# Reading a minibinder interface, one change at a time

The target is a carboxypeptidase regulatory-like domain-containing protein from Lacihabitans, possibly a single domain of it: MNTKMKAKLLFVILSFFFLNCEKSDVAALGVIQGKVTVGPLCGTVPAGLDPNRDNPCGLSDADLNAIYGDYKVVVSPTISSDKVTAKEKVLDKSGAFVFEIPTGEYRVQVLKKDGSAIVAASEKNILTKTINLSQNQVVEVSLYVEKTIK

The starting design is a 91-residue minibinder: DSKEEEKQLLFEFARFFARFLNKYYKRKPDPDIMAKFNSLLFKFVSEYRNGRISFDDVFDFFEESAKGFSPEEKKLLKKFLREYRRLLKKR

Folding the sequences together gives this model.
Amino acid sequence: MNTKMKAKLLFVILSFFFLNCEKSDVAALGVIQGKVTVGPLCGTVPAGLDPNRDNPCGLSDADLNAIYGDYKVVVSPTISSDKVTAKEKVLDKSGAFVFEIPTGEYRVQVLKKDGSAIVAASEKNILTKTINLSQNQVVEVSLYVEKTIK
Amino acid sequence: DSKEEEKQLLFEFARFFARFLNKYYKRKPDPDIMAKFNSLLFKFVSEYRNGRISFDDVFDFFEESAKGFSPEEKKLLKKFLREYRRLLKKR
Repeated sequence: MNTKMKAKLLFVILSFFFLNCEKSDVAALGVIQGKVTVGPLCGTVPAGLDPNRDNPCGLSDADLNAIYGDYKVVVSPTISSDKVTAKEKVLDKSGAFVFEIPTGEYRVQVLKKDGSAIVAASEKNILTKTINLSQNQVVEVSLYVEKTIK
Repeated sequence: DSKEEEKQLLFEFARFFARFLNKYYKRKPDPDIMAKFNSLLFKFVSEYRNGRISFDDVFDFFEESAKGFSPEEKKLLKKFLREYRRLLKKR
């Protein structure tokens, strides 16, 4: 076999390999990441605490995890599909989340952890965002739940 | 296109981060570690998108941001950074 025939044979094998890969069910993926903020948590910043720092109310980690843990973030497709299942996470004190999920249009919501809607009326609430997730995209979503400990 | 390269690099990092953390959580569920690492990802993405850091800073950013972590948390971060560095060498 001369060099020209070996190169031709290799090219044919590579072409056949690519044709077989067209049957792959490899999903095009993106990332949805972001943060739910639950606040302000206190009406007045306690004396001696910086109102501009993280946790300006001076709450313990346990208290923050309990407060945030009443909620979950839910990412659900706006169009029902057998191929895409909704994703969710009960929040921790960071409020942060990250989901790797197929491309598509999604509703990103914060709900109570039992799945019920947050019914408190507040103009400050940002409880739902609709986003379009493209292949290899990282979309940032920020949500807000107004809550004051009385 | 450098904008497309930046988008791809951010996606690859965020995907690697999410997969690494999910794998750890399945073996050892630890909400405090999940909170700290997810907060680190959110902060990194924010600083990167606002132009305050670049991917040249990724290792320094994570090491500096984790100075207050416990020994166990620092060990997990070192594992993450080592695996990410290995991924970069394969590019």

The site is mostly target strands and their adjoining loops, faced by two binder helices. From helix 1, Phe11 and Ala18 cover nonpolar patches around target Val31 and Val98, Gln8 reaches target Asn136, and Arg15 and Arg19 meet target Glu100. From helix 2, Asn38, Phe42 and Arg49 reach target Ala96, Gly34 and Val138, respectively.

All structures and binding outcomes here are computational estimates, and none has been measured. Each variant is built on, and compared with, the best design so far, called the working design.

## Helix 2 and the loop beyond it

The first change is Asn38Tyr, at a helix 2 residue that rests against target Ala96. Once it is in the sequence, predicted affinity is lower, and the starting design stays. The variant cannot be placed reliably on the target. A ring takes far more room than an amide, and may be hard to accommodate in this version of the interface.

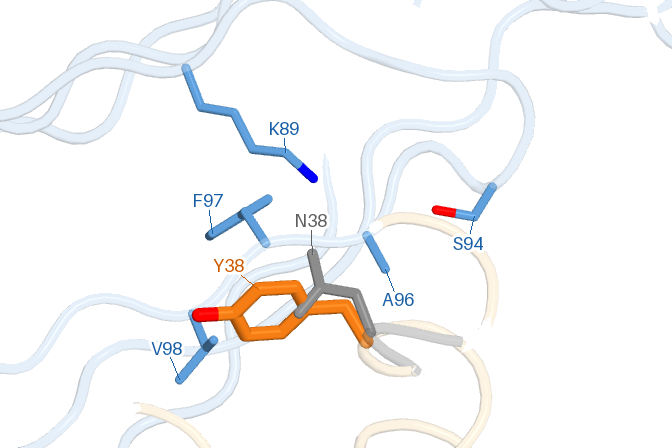
Asn38Tyr is laid onto the earlier pose, with the old side chain gray, the new one orange, and target residues including Ala96 and Val98 blue. Throughout, dashed lines are the polar contacts of just the one model drawn; a bond that most other predictions lack is treated as absent in the text.

Ser54Lys alters a binder loop residue that has no lasting contact with the target. This variant is predicted to bind more strongly and becomes the working design. The lysine finds no steady partner either, so the contacts do not explain the gain.

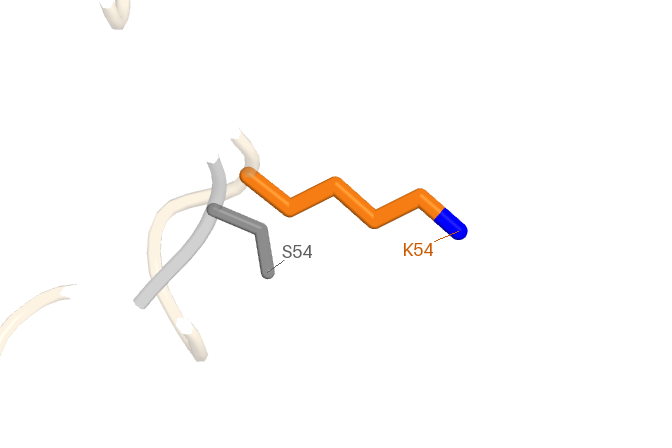
Ser54Lys is shown with no target residue near enough to draw.

Arg19Ser and Phe42Leu come together. Binder Arg19 forms a salt bridge with target Glu100, while Phe42 lies over target Gly34, Lys35 and Glu140. The pair leaves a far weaker predicted binder, with no dependable pose, and is dropped. Serine cannot replace the charge pair, and leucine lacks the flat face that suits backbone exposed at a glycine. Either loss could be responsible.

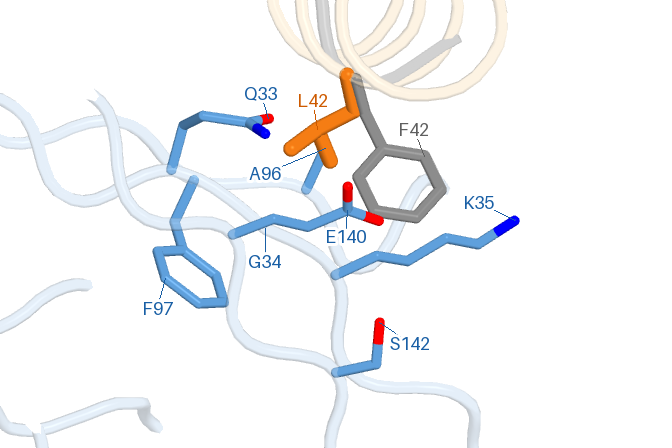
Phe42Leu is laid onto the earlier pose near target Gly34, Lys35 and Glu140.

Asp32Asn removes the charge from a helix 2 residue that pairs with target Lys93. With this change in place, affinity is expected to be higher, and it is carried forward. Binder Asn32 now hydrogen-bonds to target Asn65. Exposed salt bridges often yield little because water competes for both charges, so a well-placed neutral bond may serve better here.

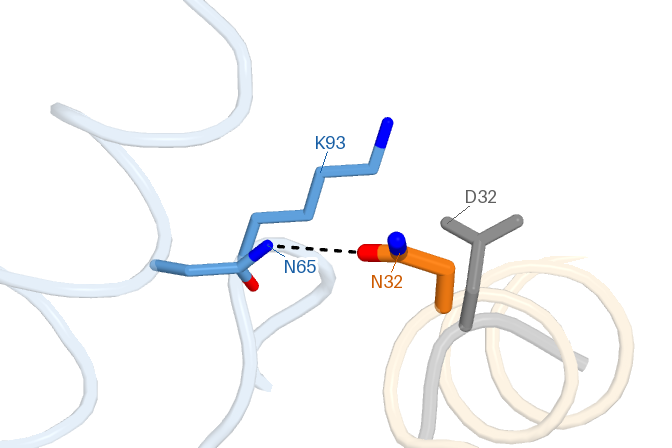
Asp32Asn appears with target Asn65 and Lys93.

Asn38Tyr is tried on this updated design, where the asparagine still touches target Ala96. The variant is computed to bind far more weakly and is set aside. No trustworthy arrangement emerges, so poor accommodation of the ring remains only an inference.

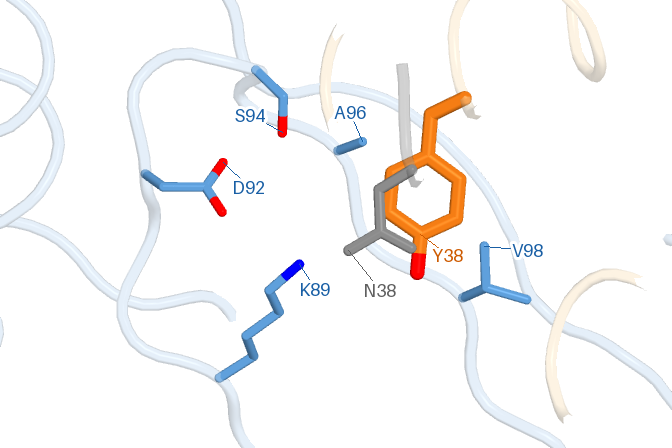
Asn38Tyr appears among target Lys89, Asp92, Ala96 and Val98.

## The phenylalanines and their neighbours

Gln8His accompanies another Phe42Leu. Binder Gln8 hydrogen-bonds to target Asn136, and Phe42 still covers target Gly34, Lys35 and Glu140. These changes leave the binder much weaker in prediction, and neither is kept. The complex is too uncertain to read. Two losses sharing Phe42Leu cast suspicion on the leucine, although neither isolates it.

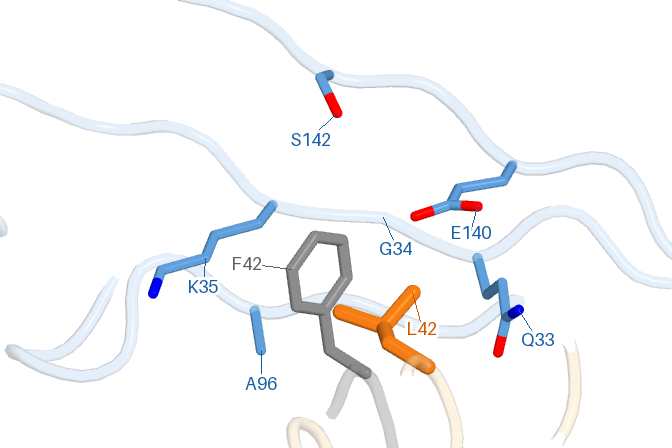
Phe42Leu is shown beside target Gln33, Gly34, Lys35 and Glu140.

Phe11Ser and Phe17Tyr both fall in helix 1. Phe11 nestles among target Leu29, Gly30, Val31, Asn136 and Val138, whereas Phe17 only grazes target Val98. Once both are in, predicted affinity is far lower, and the working design stands. There is no reliable pose, but trading a broad nonpolar contact for a small polar serine seems the likelier cause.

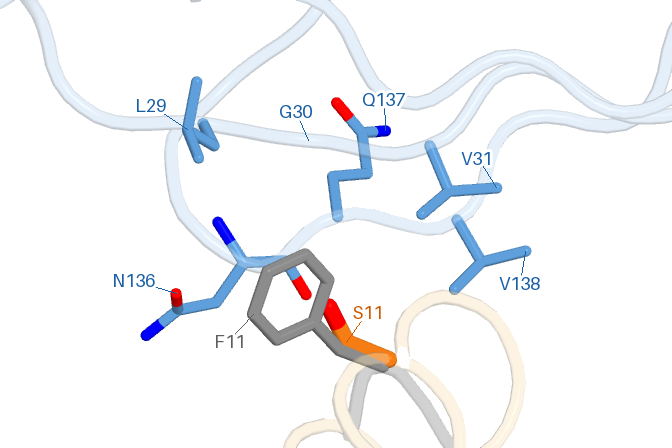
Phe11Ser is superimposed on the earlier pose near target Leu29, Val31 and Val138.

Ala35Arg and Phe42Arg put two long, positive side chains on helix 2. Binder Ala35 sits against target Asp92 and Lys93, and Phe42 against target Gly34, Lys35 and Glu140. This variant is modelled as binding far more weakly and is discarded. Its placement is unresolved. Crowding, repulsion from the target lysines and loss of the ring could each contribute.

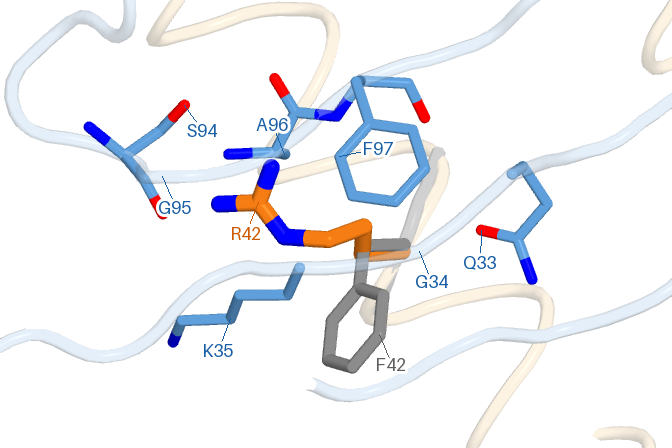
Phe42Arg is laid onto the earlier pose by target Gly34, Lys35 and Ala96.

Phe11Leu, alone, replaces the ring that spans target Leu29, Gly30, Val31, Asn136 and Val138. It leaves a much weaker predicted binder without a settled pose, so Phe11 stays. Leucine is hydrophobic too, which suggests that this patch needs the reach and flat shape of the ring as well as its nonpolar character.

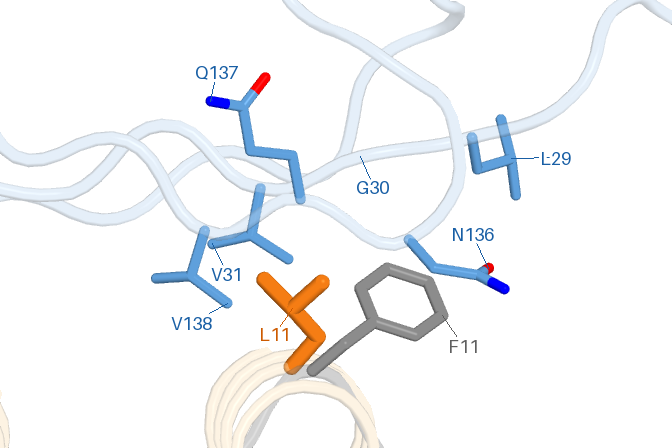
Phe11Leu is overlaid on the earlier pose among target Leu29, Gly30, Val31 and Asn136.

## Polar side chains along both helices

Lys7Ser comes with Asn38Gln. Binder Lys7 just brushes target Asn136, and Asn38 meets target Ala96. With both in the sequence, expected affinity is far lower, and neither is retained. The binder has no well-defined position. Glutamine keeps the amide but pushes it one carbon farther out, which may spoil the fit, though Lys7Ser cannot be excluded.

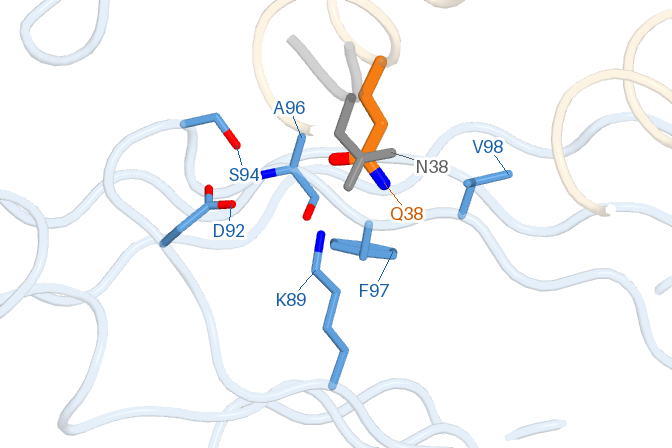
Asn38Gln is drawn with target Asp92, Ser94 and Ala96.

Arg49Tyr replaces a helix 2 residue that hydrogen-bonds to the backbone of target Val138. The variant is predicted to bind much more weakly, and Arg49 remains. No new contacts can be assigned with confidence. A rigid, neutral tyrosine probably cannot reproduce arginine's flexible reach or its positive charge near target Glu140.

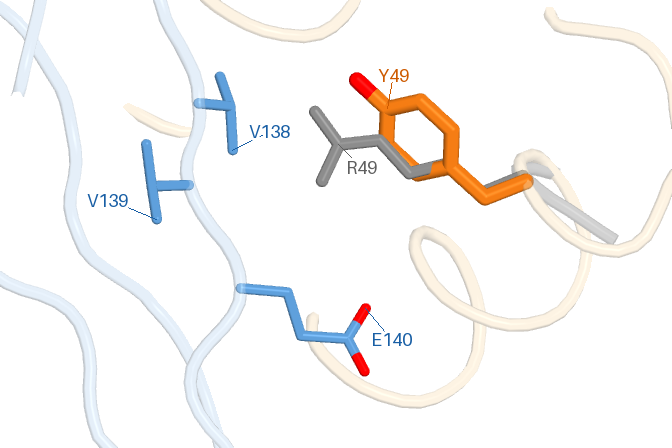
Arg49Tyr is set on the earlier pose beside target Val138, Val139 and Glu140.

Arg15Lys keeps the charge of a helix 1 residue lying against target Glu100. It leaves the binder far weaker by prediction, with no convincing pose, and is rejected. Charge alone appears insufficient: arginine's flat guanidinium group offers more surface and more hydrogen-bond donors than lysine's amine.

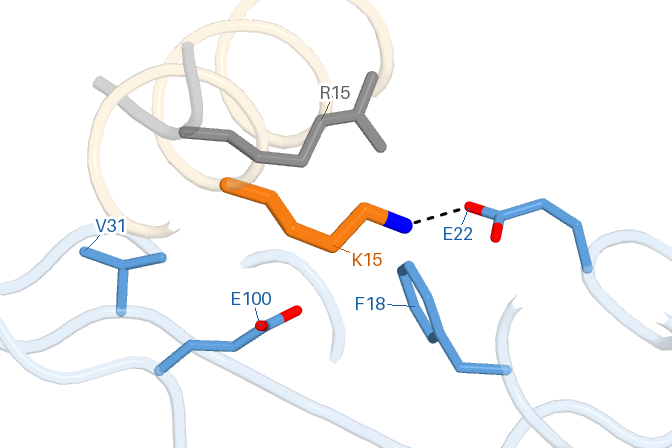
Arg15Lys appears with target Phe18, Glu22, Val31 and Glu100.

Met34Leu and Ser46Thr alter helix 2 residues that lightly touch target Asp92 and Glu140, respectively. Once they are in, computed affinity is lower, and the working design is unchanged. Both replacements make the same glancing contacts, which leaves the decline unexplained.

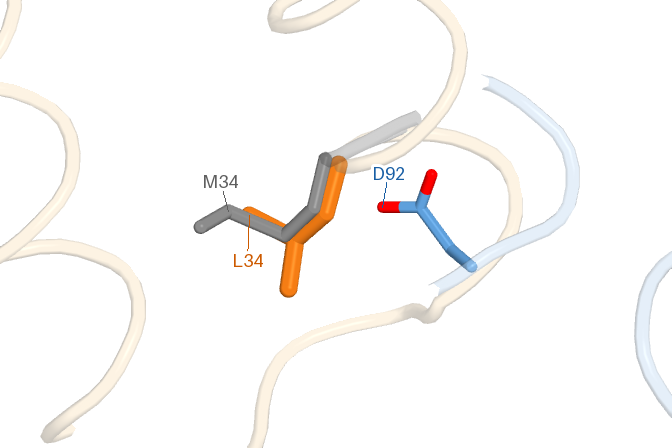
Met34Leu is shown next to target Asp92.

## The target strand from Ala96 to Glu100

Ala18Val and Arg19Ile change neighbours in helix 1. Ala18 fits against target Val98, and Arg19 makes its salt bridge to target Glu100. This variant is expected to bind far more weakly and is not kept. Its binding geometry is uncertain. The lost charge pair, added bulk at position 18, or the lower helix preference of these beta-branched residues might account for the drop.

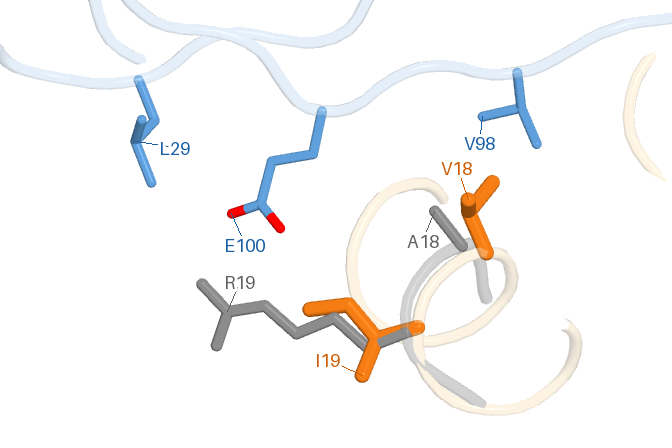
Ala18Val and Arg19Ile are laid onto the earlier pose near target Leu29, Val98 and Glu100.

Asn38Leu swaps the amide beside target Ala96 for a nonpolar group of similar size. It leaves a far weaker predicted binder that cannot be positioned reliably, so the asparagine stays. Bulk is an unlikely explanation this time. A polar group may matter so close to target Asp92 and Ser94.

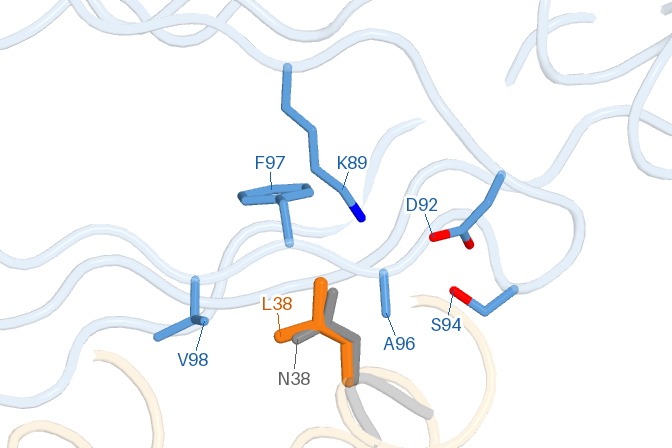
Asn38Leu is overlaid on the earlier pose near target Asp92, Ser94 and Ala96.

## The binder's loops and the face toward target Lys89 and Val98

Asp1Ser and Lys28Gly affect the binder's N-terminus and the loop between helices 1 and 2, neither position being in steady contact with the target. With both present, predicted affinity is higher, and they join the working design. Neither new residue engages the target, and binder Phe42 loses its contact with target Glu140. The contacts do not account for the improvement, although glycine might ease the turn between helices.

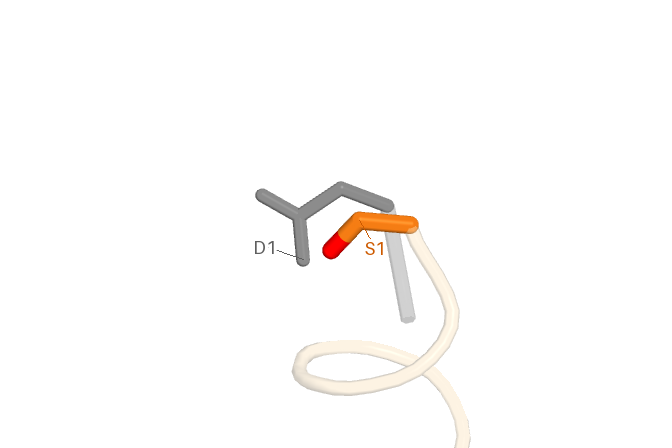
Asp1Ser is shown without target residues, as none lies close enough.

Tyr25Glu is paired with Leu41Tyr. Tyr25, on helix 1, has no persistent target partner, while Leu41, on helix 2, leans on target Val98. This variant is computed to bind more strongly, and both changes are kept. Glu25 forms a salt bridge with target Lys89. Tyr41 preserves the Val98 contact while lying against target Gln33 and hydrogen-bonding to it.

Elsewhere, binder Arg15 gains a salt bridge to target Glu100, Phe17 settles against target Val98, and Phe42 reaches target Gln33. Binder Leu10 and Ala14 lose touch with target Val138, as Val45 does with target Gln33. Adding polar partners while keeping Val98 covered plausibly helps, but the credit cannot be divided between the two changes.

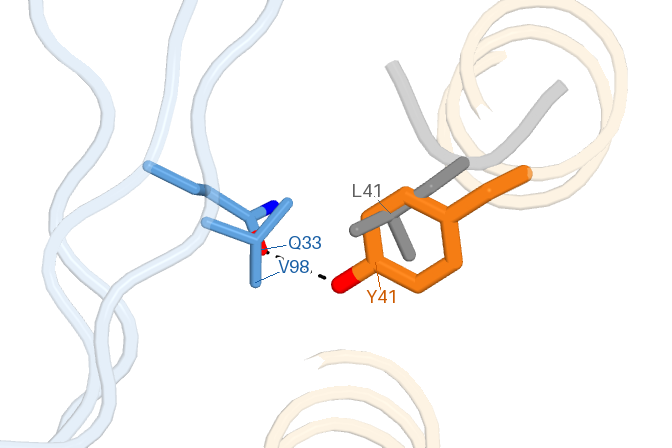
Leu41Tyr is drawn with target Gln33 and Val98.

Asn38Tyr returns in this setting, where the asparagine touches target Ala96 and also hydrogen-bonds to target Asp92. The change leaves an about equally good predicted binder, so the working design keeps Asn38. The tyrosine lies against target Lys89, Ala96, Phe97 and Val98. That broader contact may be offset by losing the Asp92 bond, binder Arg15's salt bridge to target Glu100, and binder Arg49's packing against target Glu140. A change that was costly twice is now tolerated, suggesting that its effect depends on the surrounding sequence.

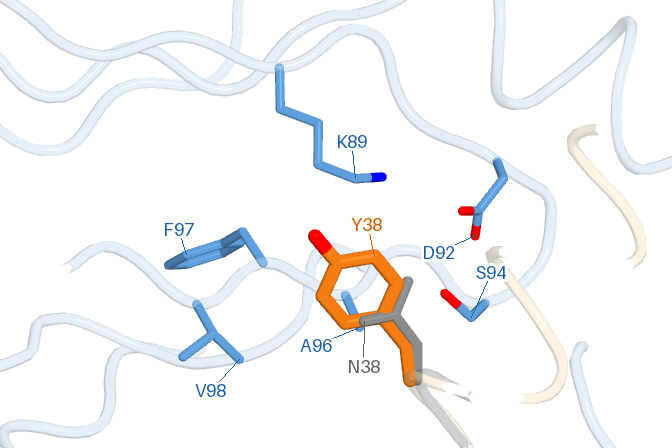
Asn38Tyr appears with target Lys89, Asp92, Ala96, Phe97 and Val98.

## The whole interface

The best design carries Asp1Ser, Tyr25Glu, Lys28Gly, Asp32Asn, Leu41Tyr and Ser54Lys. It is predicted to bind far more strongly than the start, with a confidently modelled interface: SSKEEEKQLLFEFARFFARFLNKYEKRGPDPNIMAKFNSLYFKFVSEYRNGRIKFDDVFDFFEESAKGFSPEEKKLLKKFLREYRRLLKKR

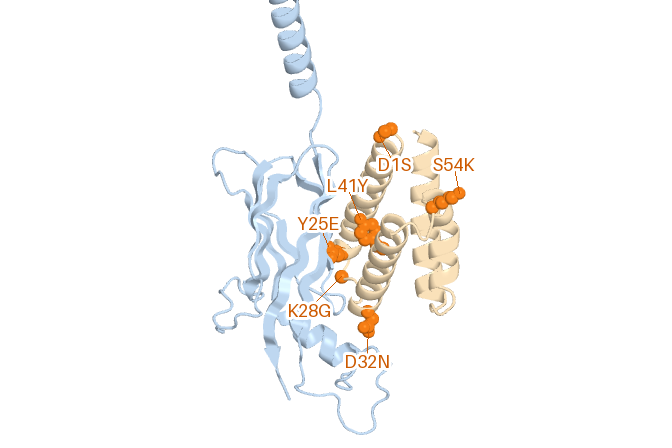
The final complex shows the target in pale blue and the binder in pale orange, with side chains that differ from the start as orange spheres.

The predictions favor aromatic rings over the target's strand glycines: binder Phe11 at target Gly30 and Val31, and binder Phe42 at target Gly34. The evidence is firmer for Phe11, since Phe42 never changes alone. They also favor arginine toward the target's glutamates, with binder Arg15 and probably Arg19 at Glu100, and binder Arg49 finally forming a salt bridge with Glu140.

Around these, the favored binder offers an acid at position 25 for target Lys89, asparagine at 32 for target Asn65, and tyrosine at 41 for target Gln33 and Val98. Asparagine is the safest choice at 38, where tyrosine matches it only in the final setting. Keeping binder Gln8 and the small Ala18 and Ala35 is prudent, though supported only by paired changes. Above all, the predictions argue against shrinking the interface phenylalanines, putting leucine at 38, or replacing the contacting arginines, even with something as similar as lysine at 15.